Side-chain substitutions in a minibinder against a Bosea PIN domain protein

The starting design is a helical minibinder of 67 residues that lays its second and third helices across helices and loops on the surface of a PIN domain protein from Bosea. All structures and binding effects here are model predictions, and experiments might show otherwise.

Target sequence: MKLLLDSHVLLWWSGLHSGRLPEAIVRAIGEAEQLFVSVATIWELEIKRNTGKIAFPAEAWTRVESIGLSWLPIERDDAVAAGRLPLLHRDPFDRMLIAQAMQRGLTLATADRTLADYGVAILAV

Starting design: MSEEKVKEISQKLKDLYEEGKKDPKKKGDLYAKLYEEIKEAFKDDQETFFDFLEELWSVMKELRRQQ

Computed backbone of the complex, before any changes:
Amino acid sequence: MKLLLDSHVLLWWSGLHSGRLPEAIVRAIGEAEQLFVSVATIWELEIKRNTGKIAFPAEAWTRVESIGLSWLPIERDDAVAAGRLPLLHRDPFDRMLIAQAMQRGLTLATADRTLADYGVAILAV
Amino acid sequence: MSEEKVKEISQKLKDLYEEGKKDPKKKGDLYAKLYEEIKEAFKDDQETFFDFLEELWSVMKELRRQQ
Repeated sequence: MKLLLDSHVLLWWSGLHSGRLPEAIVRAIGEAEQLFVSVATIWELEIKRNTGKIAFPAEAWTRVESIGLSWLPIERDDAVAAGRLPLLHRDPFDRMLIAQAMQRGLTLATADRTLADYGVAILAV
Repeated sequence: MSEEKVKEISQKLKDLYEEGKKDPKKKGDLYAKLYEEIKEAFKDDQETFFDFLEELWSVMKELRRQQ
């Protein structure tokens, strides 16, 4: 199984933010063939850092990469697909993750079960 | 955070590797259990937590390669 982690799962799994992952998500991460994080998630988290909502060390992205993650770039087709999604969910970062997961056949690991309303494969609480 | 806890977790990583080789279907459970122990042991030591996560990932990759 190839997983795309959302921002909350990434933060909790990496220990950059306190929180508890469901055991099923932790088990799936351990069994995953590949772990992906979108560059859209980096963008989202740097906004939160800049507004003071979260703190993480300067080398966080390098360290996260070293524990087995691959970054997904945003491609033109991802942007088109994200923009064309039904307006069930308004957060542009979530819409990008949904689009990227659907375009690549990835399972989205998320704490938000409502994202399944798009028909994307979800590993949720 | 003691040097003894670091040695304890290091040994558990070796144990996980050997147990995962013997019973591949338990890899996910073994990962989840040790991950939680590492997280609790080093919740105030982010660098050590990352170091052990990196090693844990490497062990899981090797177990998968041998499947």

On binder helix 2, Y31 and Y35 meet target W13 and V26, while D29 pairs with target R27. On helix 3, F50, L53 and W57 gather around target I67, and E47 and D51 form salt bridges with target R63. Each candidate is made from, and compared with, the best design so far, called the working design. Substitutions always refer to the binder.

The first candidate is D29R+Q46E+E47F+R64K. D29 and E47 pair with target R27 and R63, Q46 grazes the target loops, and R64 hydrogen-bonds to the backbone of target A32. The variant is predicted to be strongly affinity-lowering. It has no reliable bound arrangement, plausibly because it removes salt bridges and sets a positive charge against target R27.

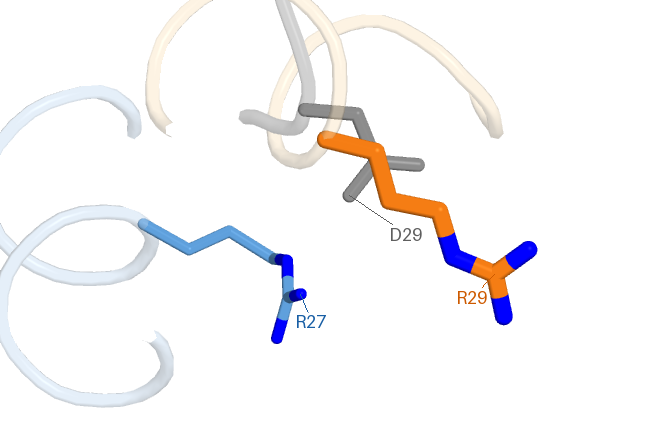
D29R laid onto the earlier design's pose beside target R27, with the old side chain gray, the new one orange and the target blue. Only one of the repeated predictions is pictured each time, with dashes for its possible hydrogen bonds; some don't hold up in repeat predictions, and the text doesn't count them.

S10D+K14E alters two helix 1 residues, neither in sustained contact with the target. As modeled, the pair appears to enhance binding, and it becomes the working design. The new carboxylates also stay clear of the target, although Q46 gains a hydrogen bond to the backbone of target S14. A more negative binder may suit a site bearing several arginines, but direct contacts do not explain the gain.

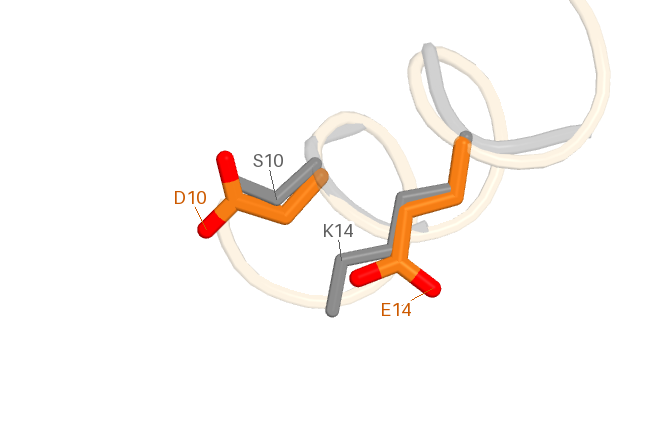
S10D+K14E, with no target residue near enough to be drawn.

V6L+R64K changes V6, away from the interface, and R64, which now only brushes target G30 and A32. Predicted affinity seems about the same, and the working design is kept. K64 hydrogen-bonds to the backbone of both residues and rests against target E31. Such bonds may do little more than replace bonds to water.

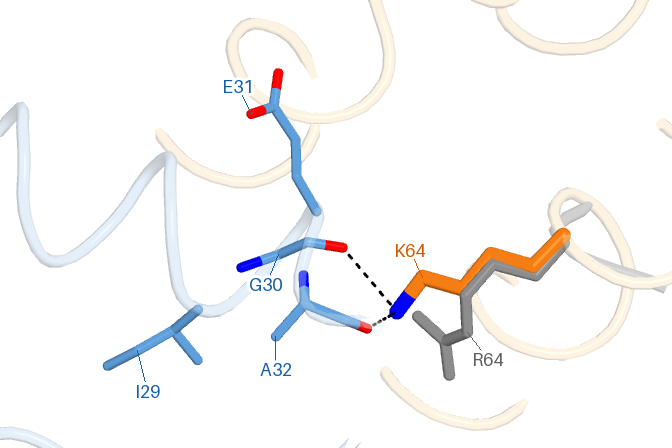
R64K beside target I29, G30, E31 and A32.

In F49Y+F50I, the original F49 lies on target S14 and G15, and F50 sits among target L16, R63, V64 and I67. The prediction classes this variant as affinity-lowering. Y49 adds a hydrogen bond to the backbone of target W13, but Y35 loses its own, and I50 no longer reaches target L16 or V64. Competition between the tyrosines or a poor fit of the branched isoleucine could be responsible.

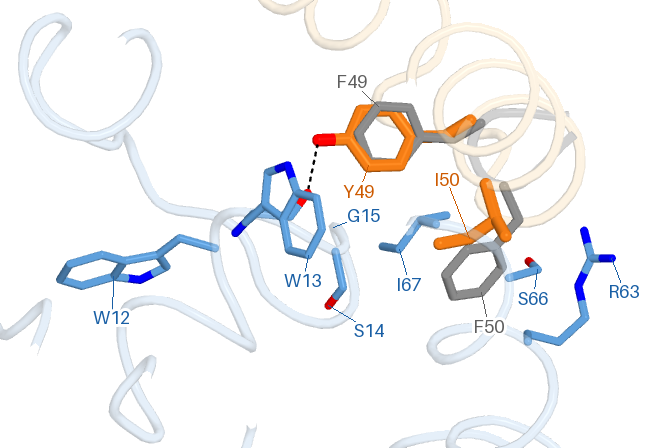
F49Y+F50I with target W12, W13, S14, G15, R63 and I67.

Y35H+K39Q+D51V+W57K spans both contact helices. Y35 bonds to the target backbone at W12 and W13, and K39 at W12 and G19; D51 pairs with target R63, and W57 covers target L35, I67 and G68. In the model, the combination appears to impair binding severely. H35 and Q39 still find hydrogen bonds, but V51 forfeits the salt bridge and K57 scarcely reaches the target. Lost charge pairing and nonpolar burial probably both contribute.

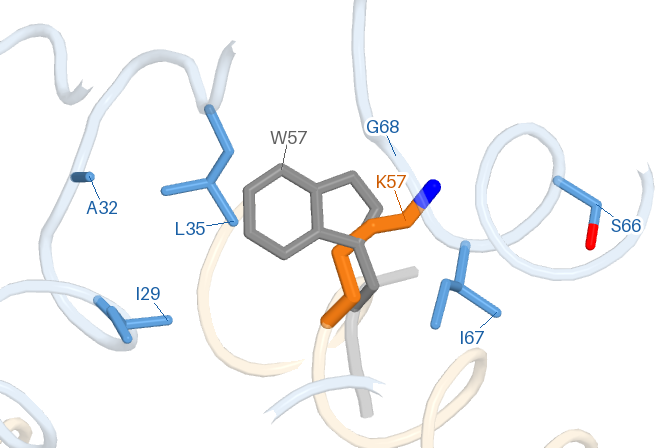
W57K near target I29, L35, I67 and G68.

Y35H+A41V+Q46L+W57K repeats the replacement of the rings on target W13 and I67, and also changes the noncontacting A41 and Q46, the partner of target S14. Computed affinity is seemingly far lower than that of the working design. L46 meets target P57, H35 stays on target W13, and K57 lies along target I67 and G68. A flexible, charged lysine is likely a poor stand-in for the broad indole, though its effect is not isolated.

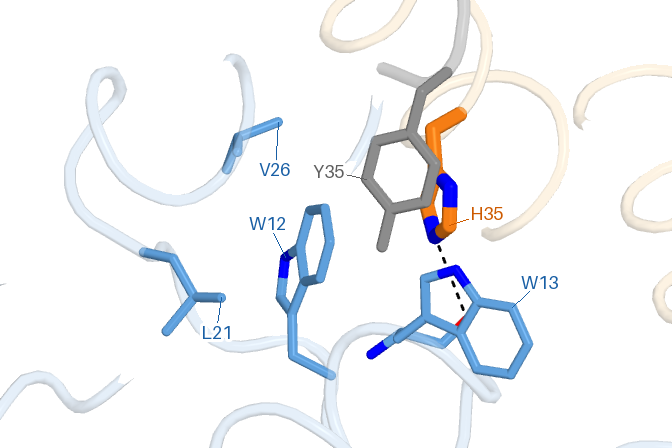
Y35H among target W12, W13, L21 and V26.

Y35F+E36R removes the hydroxyl through which Y35 bonds to the target backbone and reverses the charge of E36, which only skims target L21 and V26. The variant is predicted to be strongly affinity-lowering. F35 keeps the ring packing and R36 gains a salt bridge with target E23, but backbone hydrogen bonds disappear at binder positions 35, 39 and 46. The new charge pair apparently cannot offset this wider loosening.

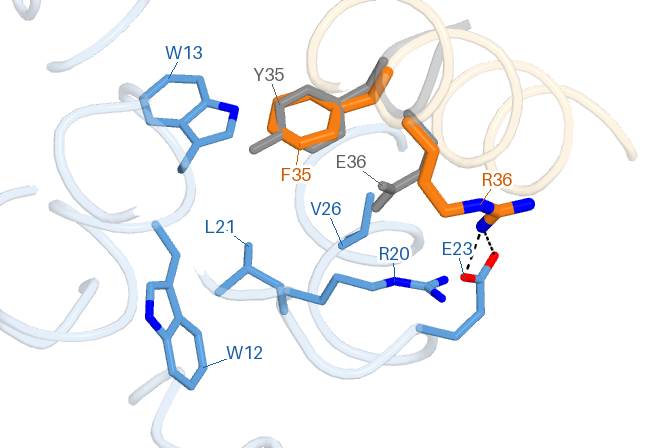
Y35F+E36R with target W12, W13, R20, E23 and V26.

A32D+Q46N+F49D+W57F affects A32, set against target V26 and R27, Q46 and F49, both at target S14, and W57, over target I67. Modeling suggests that it greatly impairs binding. No dependable pose emerges, so the cause is uncertain, but carboxylates are costly to bury where alanine and phenylalanine were packed.

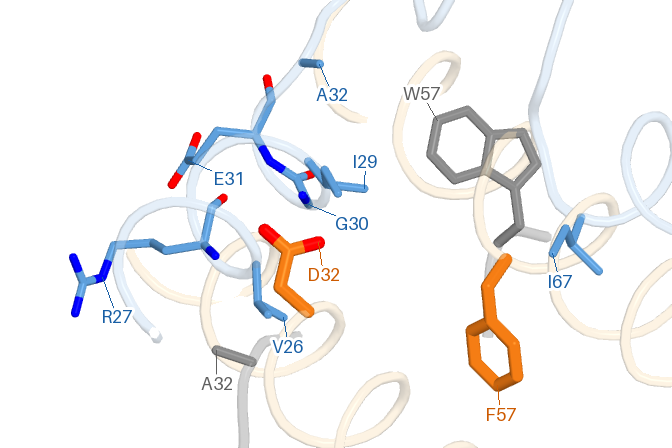
A32D+W57F laid onto the earlier design's pose, near target V26, R27, I29 and I67.

Y31R+R64H replaces Y31, which hydrogen-bonds to target W13 and lies against target V26, I29 and G30, along with the loosely engaged R64. Predicted affinity seems far lower, and the binder cannot be placed with confidence. Since position 64 contributes little contact and tolerates lysine, the likelier cause is exchanging an aromatic ring for a charge on a nonpolar patch.

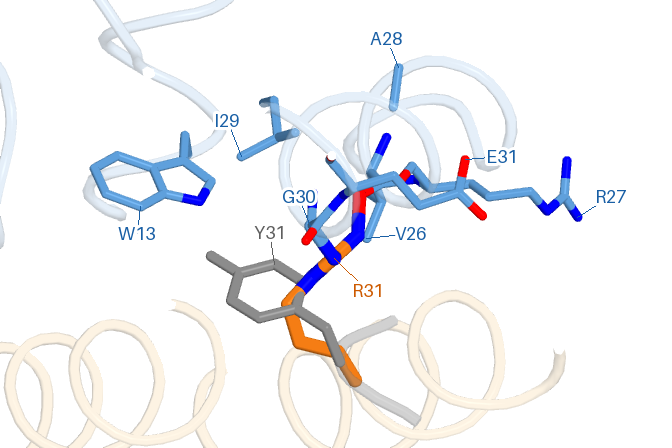
Y31R beside target W13, V26, I29 and G30.

K39R+F49Y+F50H+E54D alters the lysine bonded to target W12 and G19, the phenylalanines on target G15 and I67, and E54, which leans on target S66. The variant is computed to be strongly affinity-lowering. R39 loses the backbone bonds and approaches the like-charged target R20. Y49 and H50 bond to the target backbone, but H50 gives up target L16, V64 and I67, and D54 hardly reaches target S66. Repulsion and reduced hydrophobic contact may outweigh the polar gains.

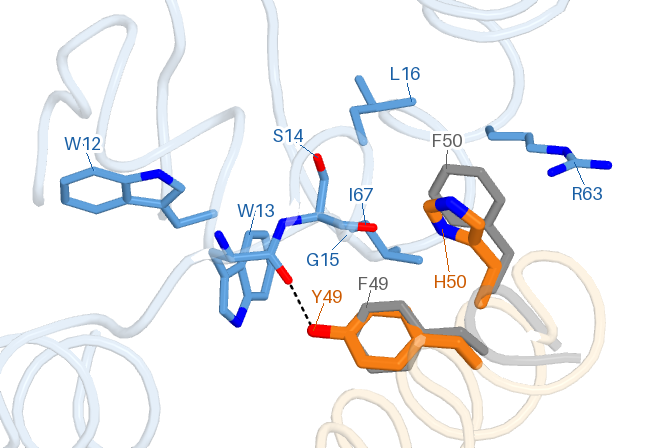
F49Y+F50H with target W13, S14, G15, L16, R63 and I67.

K39H+F50D again changes the backbone-binding lysine and the ring between target L16, R63, V64 and I67. In the model it appears to weaken binding greatly. H39 makes only glancing contact with target G19. D50 forms a salt bridge with target R63, while E47 and D51 lose theirs, suggesting that another acid merely displaces existing partners at the expense of nonpolar packing.

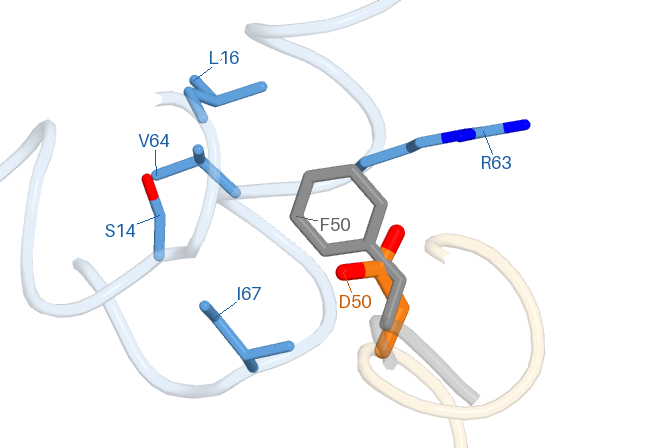
F50D among target S14, L16, R63, V64 and I67.

In K27S+M60L, K27 starts at the fringe of target E31 and M60 rests on target G30. Seemingly, the modeled affinity is far below that of the working design. S27 has no lasting contact and L60 still meets target G30, while binder Y31 and A32 lose packing on target I29 and V26, respectively. Branched leucine might shift the seating of helix 2, but the local contacts do not explain so large a drop.

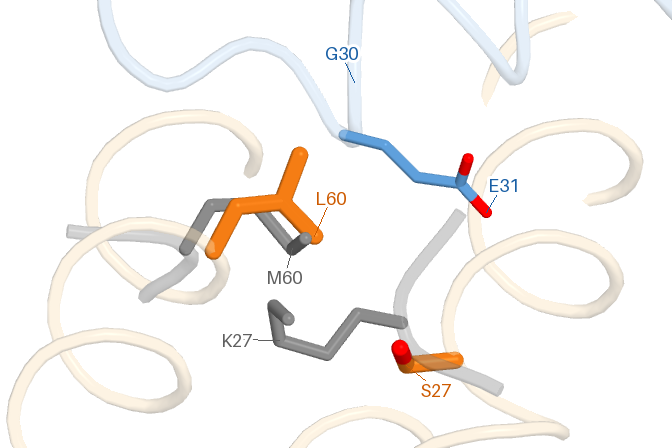
K27S+M60L beside target G30 and E31.

Y35F+K39R makes conservative changes to the residues that hold the target backbone at W12, W13 and G19. The prediction marks it as strongly affinity-lowering. F35 packs as before without hydrogen bonding, and R39 bonds to target H17 and G19. Neither now holds the backbone of target W12, which may account for the loss.

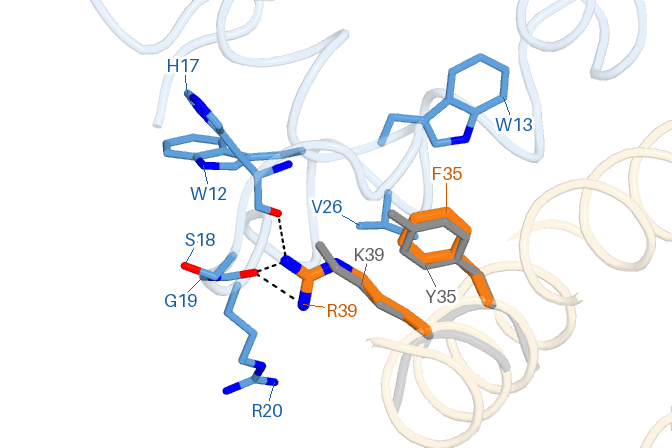
Y35F+K39R with target W12, W13, H17, G19 and V26.

Y35H+F50W exchanges the tyrosine on target W13 and V26 and the phenylalanine on target R63 and I67 for other rings. As modeled, it appears to leave binding essentially unaffected, and it is not carried forward. H35 packs against target W12 and W13 without the backbone bonds, while W50 bonds to the backbone of target S14 and spreads over target P57, A60, R63 and I67. The Y35 hydrogen bonds are thus dispensable in this setting, perhaps because the larger indole compensates.

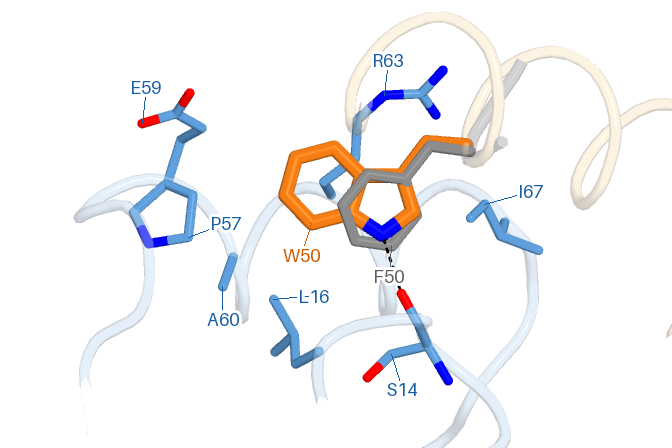
F50W among target S14, P57, A60, R63 and I67.

Q46I+E47D+F49L+F50D rewrites the start of helix 3, where Q46 and F49 meet target S14, E47 pairs with target R63, and F50 covers target I67. Computed affinity seems far lower, and no trustworthy pose is found. Removing both rings while introducing a charge at position 50 probably strips this region of hydrophobic support.

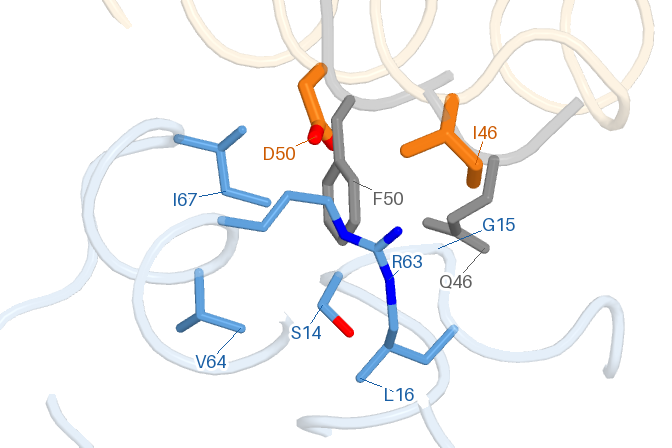
Q46I+F50D near target S14, G15, L16, R63 and I67.

E36Y+Q46L+F50L+R64K changes E36, marginally in contact with target L21 and V26; Q46, bonded to target S14; F50, packed around target I67; and R64, just brushing target G30 and A32. The variant is predicted to be affinity-enhancing and becomes the working design. Y36 lies against target R20, E23 and V26 and hydrogen-bonds to the target backbone at L21 and E23. L46 covers target G15 and P57, L50 retains target R63 and I67, and K64 bonds to the backbone of target G30 and A32. Tyrosine filling an underused surface is an attractive explanation, and R64K made no evident difference earlier, but no single substitution can be credited.

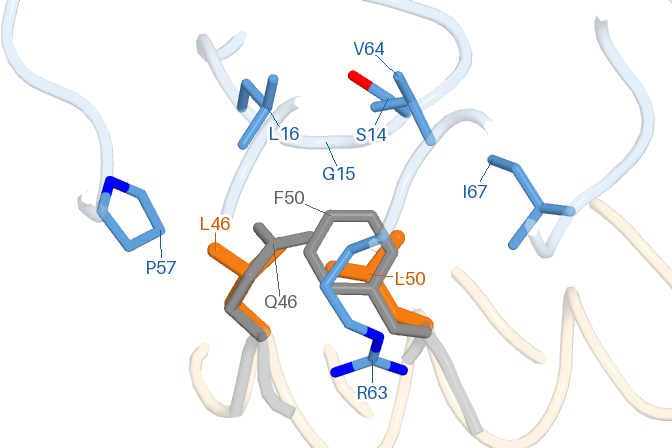
Q46L+F50L with target G15, L16, P57, R63 and I67.

Y36A+E47D+D51V+W57K replaces the new tyrosine on target E23 and V26, both acidic partners of target R63, and the tryptophan on target I67 and G68. In the model it appears to impair binding. A36 and V51 lose contact, D47 keeps its salt bridge, and K57 stays in place with a bond to the backbone of target S66. The decline fits a useful role for Y36, although the changes at 51 and 57 could also explain it.

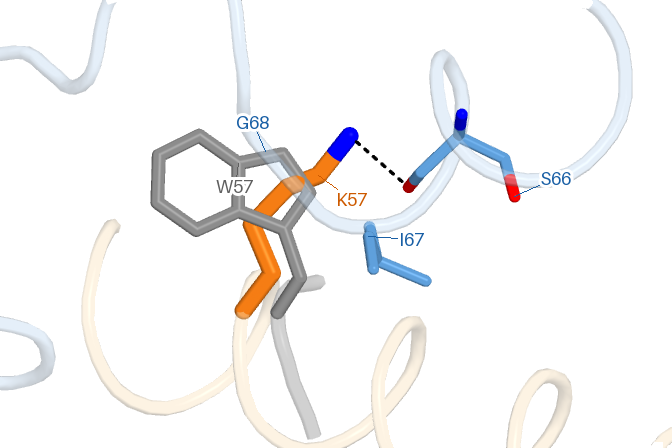
W57K beside target S66, I67 and G68.

D29T+F49P+L50F+L53F alters the partner of target R27, the ring on target S14 and G15, and the leucines on target I67. Predicted affinity is seemingly far lower, with no well-defined complex. Proline probably disturbs helix 3, and the lost salt bridge or crowding at position 53 may add to this; phenylalanine at 50 was accommodated in earlier designs.

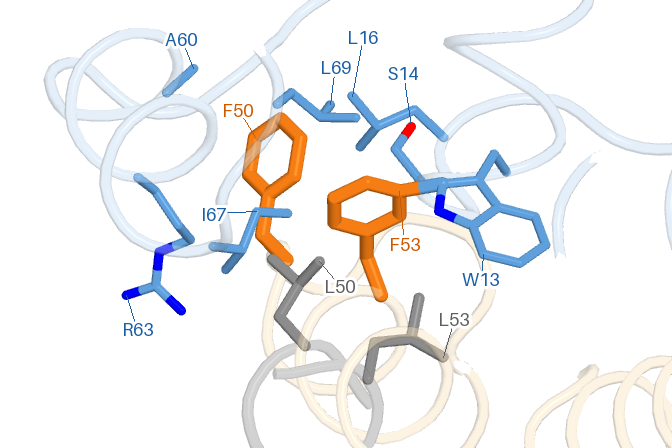
L50F+L53F near target W13, L16, R63, I67 and L69.

Y35M+L46S+L50Y+W57S changes Y35 on target W13 and V26, L46 on target G15 and P57, and L50 and W57 on target I67. The variant is computed to be strongly affinity-lowering. M35 packs without hydrogen bonds, S46 leaves target P57, and Y50 and S57 bond to the target backbone at S14 and I67, respectively. These polar contacts apparently cannot replace the nonpolar surface surrendered.

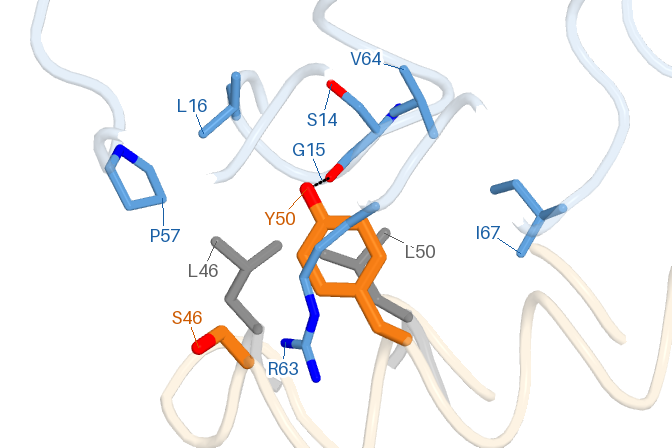
L46S+L50Y with target S14, G15, P57, R63 and I67.

The best design overall carries S10D+K14E+E36Y+Q46L+F50L+R64K. It is predicted to bind better than the starting design, with a confidently modeled interface.

Final design: MSEEKVKEIDQKLEDLYEEGKKDPKKKGDLYAKLYYEIKEAFKDDLETFLDFLEELWSVMKELKRQQ

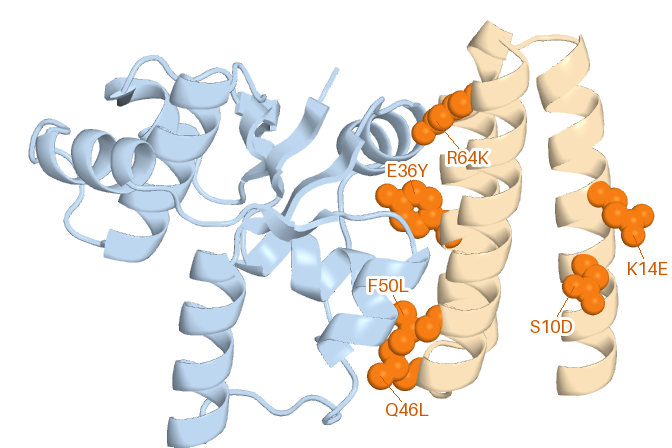
The final complex, with the target pale blue, the binder pale orange and side chains that differ from the start as orange spheres.

The predictions favor a binder that covers two nonpolar regions. Around target W13 and V26, helix 2 is best served by tyrosines at 31, 35 and 36, which combine packing with hydrogen bonds, a small residue at 32, and lysine at 39 to reach the target backbone. Along target G15, P57 and I67, helix 3 fares best with leucines at 46, 50 and 53, phenylalanine at 49 and tryptophan at 57, followed by methionine at 60 on target G30. Position 50 also accommodates phenylalanine or, alongside H35, tryptophan, and 64 accepts lysine or arginine. Acids at 29, 47 and 51 complement target R27 and R63, and the acidic pair at 10 and 14 helps without touching the target.

The predictions disfavor candidates that put charges at packing positions 31, 32, 49, 50 or 57, proline within helix 3, or new arginines near those of the target. Even mild changes such as Y35F, K39R and M60L occur only in much poorer candidates. Because all substitutions come in combinations, these preferences remain inferences, but added hydrogen bonds and salt bridges repeatedly fail to make up for lost hydrophobic packing.